Fitting a minibinder to a strand edge and groove of SecB

An exposed β-strand edge offers backbone hydrogen bonds to almost any sequence, so a specific partner must also fit the side chains around it. On SecB, a protein-export chaperone from Gammaproteobacteria, such an edge runs beside a largely nonpolar groove with charged and polar groups along its rim. A binder has to cover the greasy surface without stranding those groups away from water. All complexes here are computer models, and every binding outcome is a prediction drawn from them.

Target sequence: MAEQEQAKEQAKEQAQDQGQFSLQRFYVKDSSFESPNAPESFQKQWKPEVKLDLNSRSRKLTDDTYEVDVKVTATAENDGETAFLVEVVLGGIFHIKGIEGEQLKHMLGAFCPNILFPYVRETIDQLVVKGSFPALMLAPINFEALFQQAQTQQAQAPAAEETVQ

Starting binder, 77 residues: RVRIYVRIRADDDSFEAGLPFLREILDSVLSFVARHGPDAEVDVEVDIRAGDDDDDDDGILFEIDIRINIRFDDDDQ

Predicted starting complex, target first:
């Protein structure tokens, strides 16, 4: 309940300059987690090869109402064996009025899925951690700030390097 | 070193609509890669499709598929 209200408020704030837009509800349509080689998987050093399959689909339900689905499937292989497979499908119902053509395509193709994706990530990571594996941690970080710090350290011999060496 | 290979197939009028979602996905993948090691290869395949509401029996207006393979390899040096 609290997650749905937070998501609804976030969607309204993000869309305030784009006509009438609201997220009406979202829901898990499918979730699964499989750990086919436990407990042997836990004896290996964790260096996974990760395959992600992501799909987003949008469709019209009624006038001005659309469902957008986001599906994420993640497979982790470690030391040549499957460690886990996880899948989450999450749908959201969006009311979109007064927006059509290219703007509507952009909203259905990116804006709406981007609103749902954090909840898909959270659900994926909860399942993976419940399987006793490290979370994938696909959540975005402030990449601009992190990138700026890394550039400064790499390009200019950071102050820590000067004082230590 | 992180190497990223990206291949995109899209209908002409659907390409730009899907890019901001793809950007968010790639930002998340790069964050994951940055936390797990200096040497990684990331292969990305993207298919973007748009339908007309008049022509789609199942009602799909927009679909994007993103397939990502991430390999970490610090022993090949």
């Amino acid at each position: 309940m609290a997650e749905q209200e937070q998501a609804k408020e976030q969607a309204k704030e993000q869309a305030q300059d784009q006509g009438q837009f609201s997220l009406q509800r979202f829901y898990v349509k499918d979730s699964s987690f499989e750990s086919p080689n436990a407990p042997e998987s836990f004896q290996k050093q964790w260096k996974p090869e990760v395959k992600l399959d992501l799909n987003s689909r949008s469709r019209k339900l009624t006038d001005d109402t659309y469902e957008v689905d986001v599906k994420v499937t993640a497979t982790a292989e470690n030391d040549g064996e499957t460690a886990f497979l996880v899948e989450v499908v999450l749908g959201g119902i969006f009311h979109i009025k007064g927006i059509e053509g290219e703007q509507l395509k952009h909203m259905l193709g990116a804006f709406c899925p981007n609103i749902l994706f954090p909840y898909v990530r959270e659900t994926i990571d909860q399942l993976v951690v419940k399987g006793s594996f490290p979370a994938l941690m696909l959540a975005p970080i402030n990449f601009e700030a992190l990138f700026q710090q890394a550039q400064t350290q790499q390009a200019q011999a950071p102050a820590a390097e000067e004082t230590v060496q | 070193r992180v190497r990223i290979y990206v291949r995109i197939r899209a209908d002409d009028d659907s390409f730009e609509a899907g890019l901001p979602f793809l950007r968010e996905i790639l930002d998340s993948v790069l964050s994951f890669v940055a936390r797990h090691g200096p040497d990684a290869e990331v292969d990305v395949e993207v298919d973007i499709r748009a339908g007309d509401d008049d022509d789609d029996d199942d009602g799909i207006l927009f679909e994007i598929d993103i397939r990502i393979n991430i390999r970490f390899d610090d022993d090949d040096q």

The binder pairs its third strand with target residues V50 to S58 and lays its first helix along the groove. Each variant is compared with the template, the best design so far, beginning with this one.

With R35M and D65L, predicted binding weakens. Binder R35, on the helix, hydrogen bonds to the backbone of target L136 and M137, whereas methionine only rests against target L138. On the third strand, leucine stays beside target N55 but cannot keep the aspartate's hydrogen bond. Binder S28 also loses hold of target L138, while a salt bridge appears between binder R67 and target D53. The lost hydrogen bonds plausibly explain the decline, though the two replacements cannot be judged separately. The template stays.

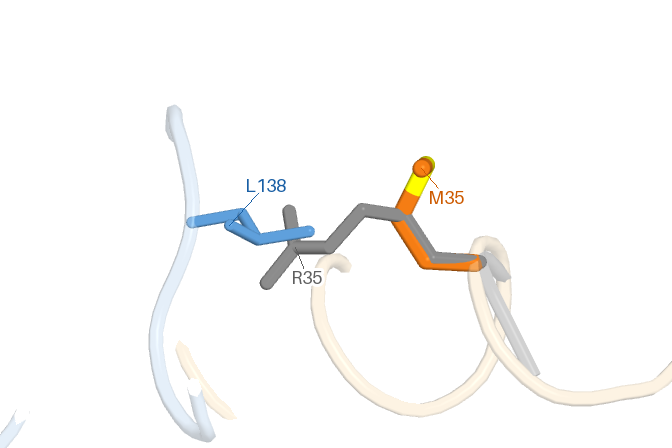
R35M near target L138, with the old binder laid onto the new pose, the old side chain gray, the new one orange and target residues blue. These views use one predicted model apiece and draw its polar contacts as dashes; only those that persist from model to model count as bonds in the text.

The next variant, D65E with I68Y, is predicted to be strongly destabilizing for binding. In the template, binder D65 bonds to target N55 and binder I68 pairs its backbone with target L52. The variant yields no reliable pose, so its contacts cannot be read. A bulky tyrosine might crowd the paired strands, but the longer acid could also be responsible. Neither is kept.

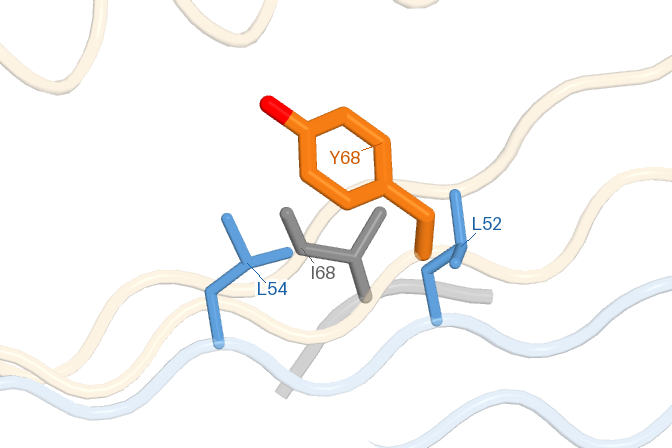
I68Y with target L52 and L54.

The L19R change seems to help in the model. Leucine at this helix position has no lasting contact with SecB, and arginine only grazes target Q156. Nearby, the backbone of binder P20 gains a hydrogen bond to target N114 and binder S28 meets target F117, while binder S31 leaves target I141. Arginine tolerates water better than leucine and may let the helix settle differently, so the benefit looks indirect. This variant becomes the template.

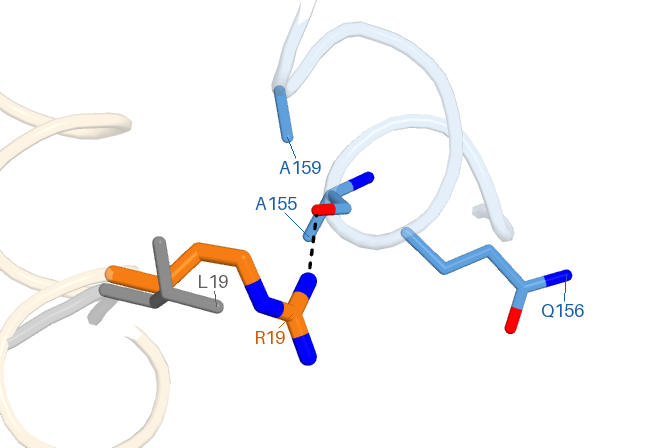
L19R with target A155, Q156 and A159.

With F32H and R35V, predicted binding weakens sharply. Binder F32, on the helix, lies against target V50 and L136. Histidine adds a hydrogen bond to the L136 backbone but no longer reaches V50. Arginine at 35 covers target M137 and I141 in this template, while valine hardly reaches I141. Both side chains shrink, probably leaving this nonpolar end of the groove underfilled. The template is unchanged.

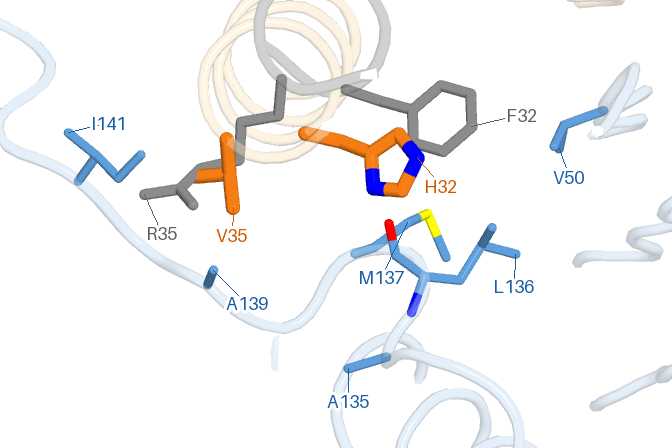
F32H and R35V with target V50, A135, L136, M137, A139 and I141.

For L61H with I64Q, the computed verdict is roughly neutral. Both sit on the binder's third strand and keep their backbone pairing, with target S58 and S56 respectively. Histidine retains the leucine's contacts with target Y66 and L108 but drops R59. Glutamine bonds to the backbone of target G109, and its own backbone bonds to target N55. Binder S28 loses its hydrogen bond to target R121. Gains and losses may cancel, and the pair is not adopted.

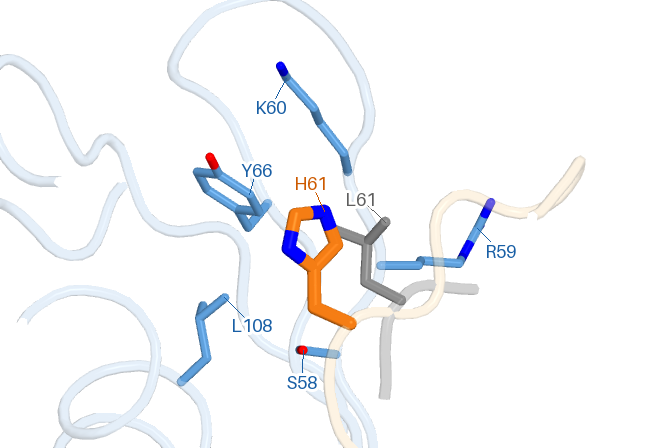
L61H with target S58, R59, K60, Y66 and L108.

The combined R19L and S28A change seems to hurt predicted binding. Restoring leucine removes the faint touch on target Q156, and the bond between binder P20 and target N114 goes too. Alanine at 28, mid-helix, still meets target F117 but has no hydroxyl for target R121. Undoing the earlier gain at 19 could account for the result, so the serine's own worth is uncertain. The template keeps R19 and S28.

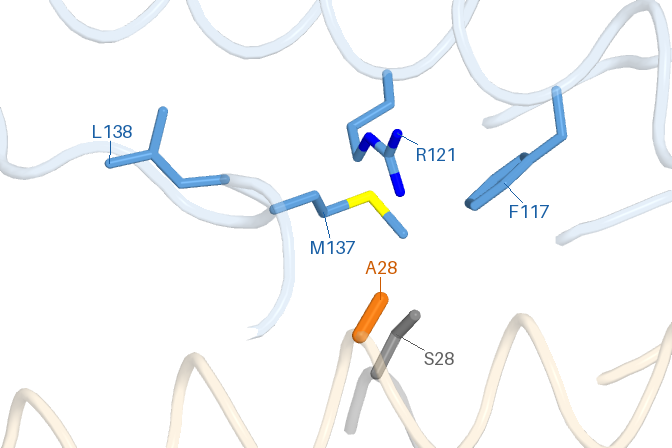
S28A with target F117, R121, M137 and L138.

With D12E and F15Y, predicted binding improves. Both lie early in the binder helix. Neither acid at 12 has a stable contact with SecB, and tyrosine at 15 gives up the phenylalanine's contact with target A159. The contacts do not explain the gain, although glutamate generally suits a helix better than aspartate does. Both replacements enter the template.

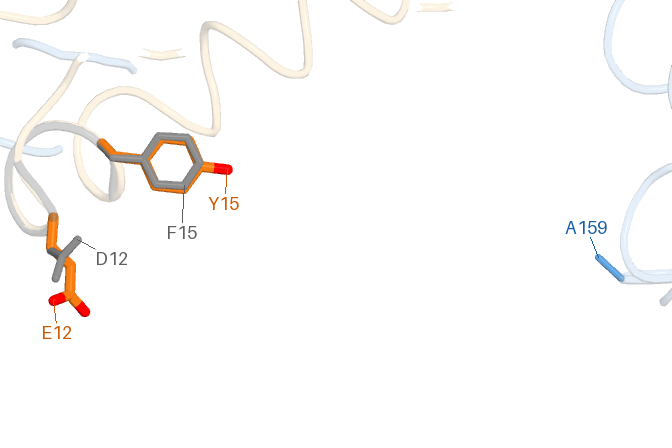
F15Y and D12E with target A159.

The P20V variant is computed to be strongly destabilizing for binding. Valine, like the proline in this helix position, touches target A110, but the backbone hydrogen bond to target N114 disappears, as does a contact between binder F62 and target K105. These changes seem small for so large a drop. Valine's branched side chain may fit poorly in this turn of the helix. Proline stays.

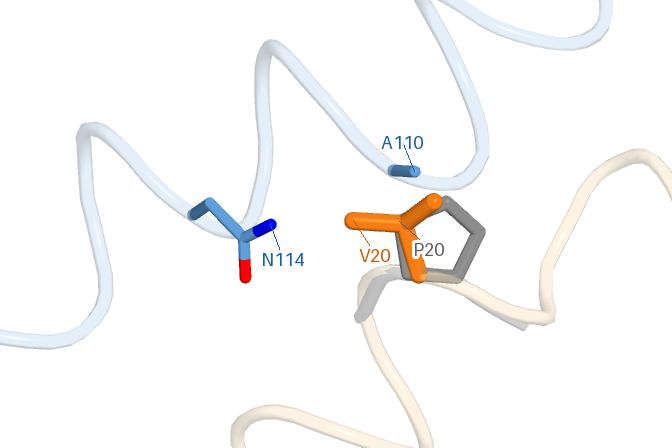
P20V with target A110 and N114.

The V29I and A50I changes seem to hurt badly in the model. Binder V29, on the helix, only brushes target L52, and isoleucine loses even that. Position 50, on the second strand, is marginally near target K105 with either side chain. Elsewhere, binder A17, F21 and E24 lose contacts with target K105, S56 and N114 respectively. Extra bulk within the binder may be pushing its helix out of place. Both are discarded.

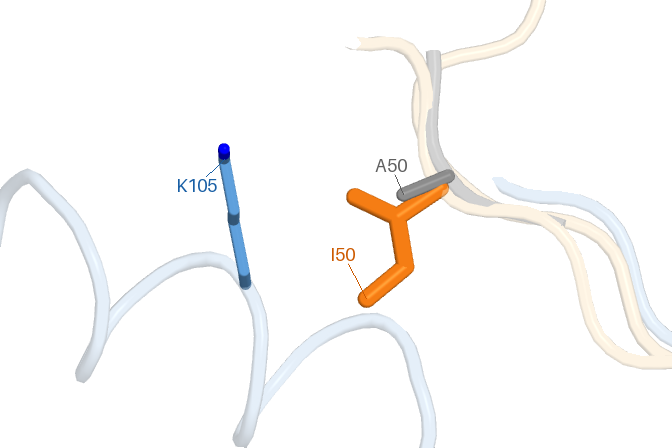
A50I near target K105, with the old binder laid onto the new pose.

With E63D, predicted binding weakens. On the third strand, either acid hydrogen bonds to target N55 and forms a salt bridge with target R57, and binder I64 even gains contacts with target N55 and G109. Nothing here accounts for the loss. Aspartate's shorter reach and lower preference for strands are possible causes. The template retains glutamate.

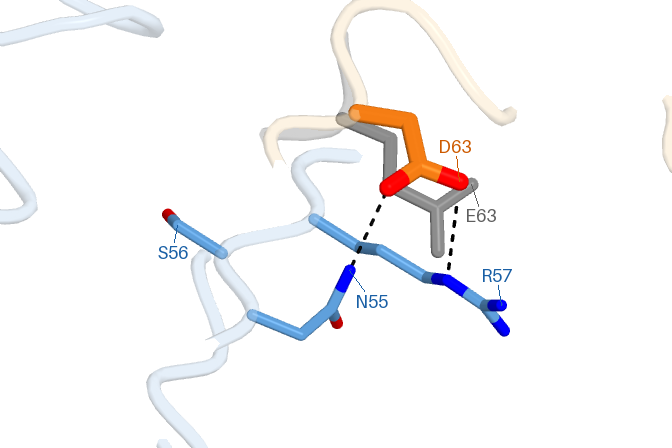
E63D with target N55, S56 and R57.

The E16Q variant comes out neutral for predicted binding. Glutamate and glutamine both just skim target H106 from the binder helix, which suggests that the charge matters little. A distant contact between binder D74 and target K47 lapses with no evident cost. The template stands.

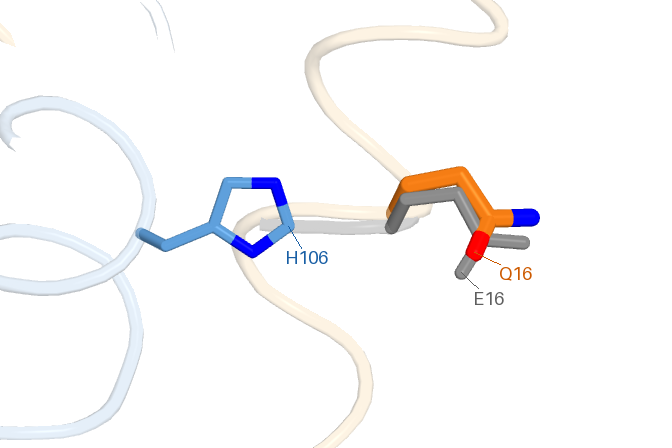
E16Q with target H106.

The R71K and D75P changes seem to do little to modeled binding. At the end of the third strand, lysine keeps both the arginine's positive charge and its contact with target E49. In the following loop, aspartate has no consistent partner and proline only nears target K47. This fringe appears tolerant, and neither replacement is taken up.

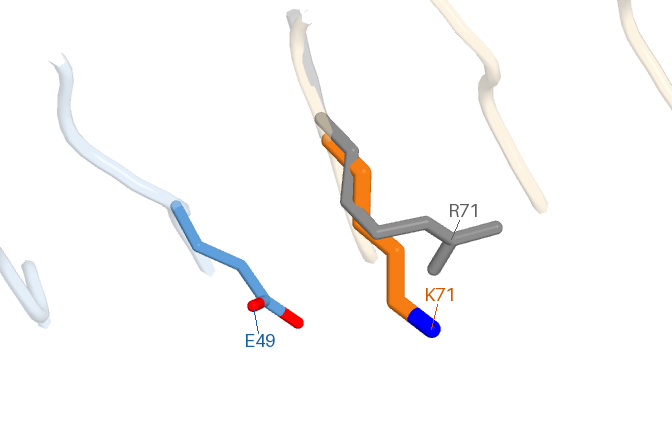
R71K with target E49.

With F21S and D65F, predicted binding weakens greatly. In the template, binder F21 reaches from the helix to target S56, A110, P113 and F117, and binder D65 bonds to target N55. The variant cannot be placed on SecB with confidence. Serine would probably leave a cavity where the ring was, but phenylalanine at 65 also removes a hydrogen bonding group, so the cause is unresolved. The template is retained.

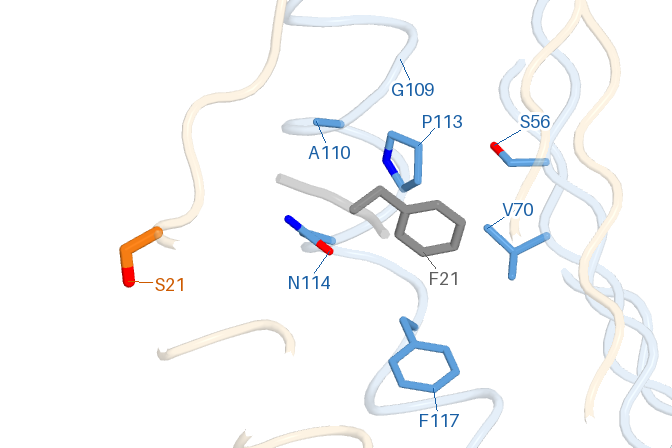
F21S with target S56, V70, G109, A110, P113, N114 and F117, the variant laid onto the earlier design's pose.

For D57E, the computed verdict is neutral. This binder loop position makes no persistent contact with SecB as either acid, so an extra methylene has little to act on. It is not carried forward.

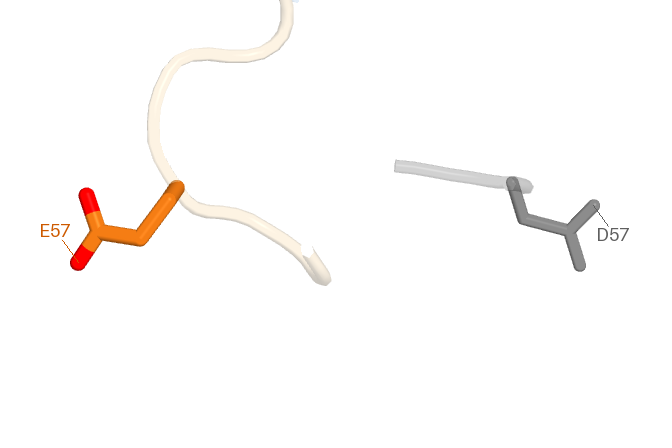
D57E, with the old binder laid onto the new pose and no target residue close enough to draw.

The E16D and P20D changes seem to leave predicted binding about where it was. Helix position 16 remains at the edge of target H106. Aspartate at 20 trades the proline's contacts with target A110 and N114 for a hydrogen bond to H106, while binder A17 loses target H106 and binder F62 loses target K105. Proline is therefore not indispensable. The new bond may supply compensation that valine could not. The template stays as it is.

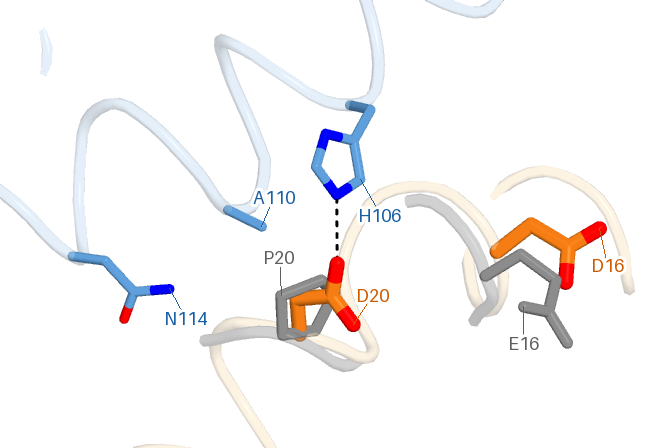
P20D and E16D with target H106, A110 and N114.

With E24Y and F32Y, predicted binding improves. Binder E24 touches target N114 and forms a salt bridge with target R121. Tyrosine gives up the bridge but spreads across target N114, F117 and P140. Farther along the helix, tyrosine at 32 keeps target V50 and L136 and adds L138. Binder S28 meets target A139, and binder S31 and R35 gain hydrogen bonds to the backbone of target A139 and L136 respectively, although binder F21 loses target F117. Broader aromatic coverage plausibly outweighs the lost charge pair, but neither tyrosine is tested alone. Both join the template.

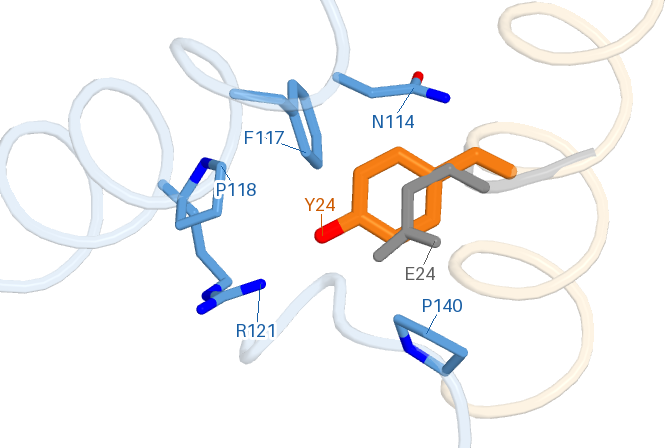
E24Y with target N114, F117, P118, R121 and P140.

This template is the best design overall. It carries D12E, F15Y, L19R, E24Y and F32Y, has a confidently modeled interface, and is predicted to bind far better than the start.

Final binder: RVRIYVRIRADEDSYEAGRPFLRYILDSVLSYVARHGPDAEVDVEVDIRAGDDDDDDDGILFEIDIRINIRFDDDDQ

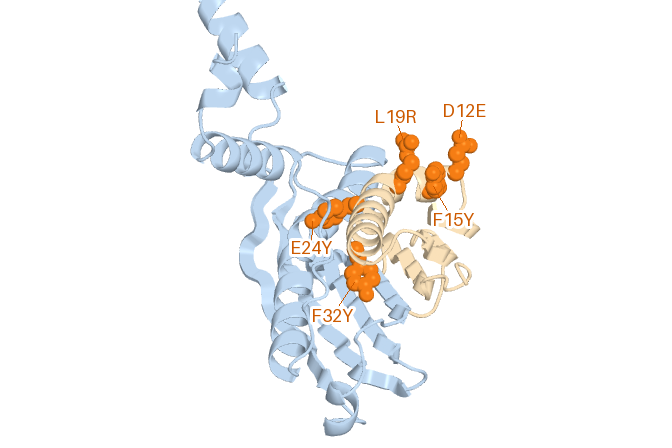
The final complex, with the target pale blue, the binder pale orange and side chains that differ from the start as orange spheres.

The predictions favor a binder that keeps its strand pairing, with binder 61, 62, 64, 66, 68 and 70 bonded to the backbone of target V50 to S58. Mostly nonpolar side chains serve there, although histidine at 61 and glutamine at 64 are tolerated together. Glutamate is preferred to aspartate at binder 63, facing target N55 and R57. Aspartate is the cautious choice at 65, since every variant replacing it fares worse, though always with a second change.

Along the helix, the models favor large rings: binder F21 against target A110 and P113, Y24 over target F117 and P140, and Y32 against target V50, L136 and L138. Binder S28, S31 and R35 supply hydrogen bonds to the exposed backbone of target L136 to A139. At the margin, arginine at 19 and the E12 and Y15 pair are favored despite little direct contact. The predictions argue against valine at 20, added bulk at 29 and 50 together, and combinations that put tyrosine at 68 or shrink 21, 32 or 35. The replacements tried at 16, 57, 71 and 75 offer no expected gain.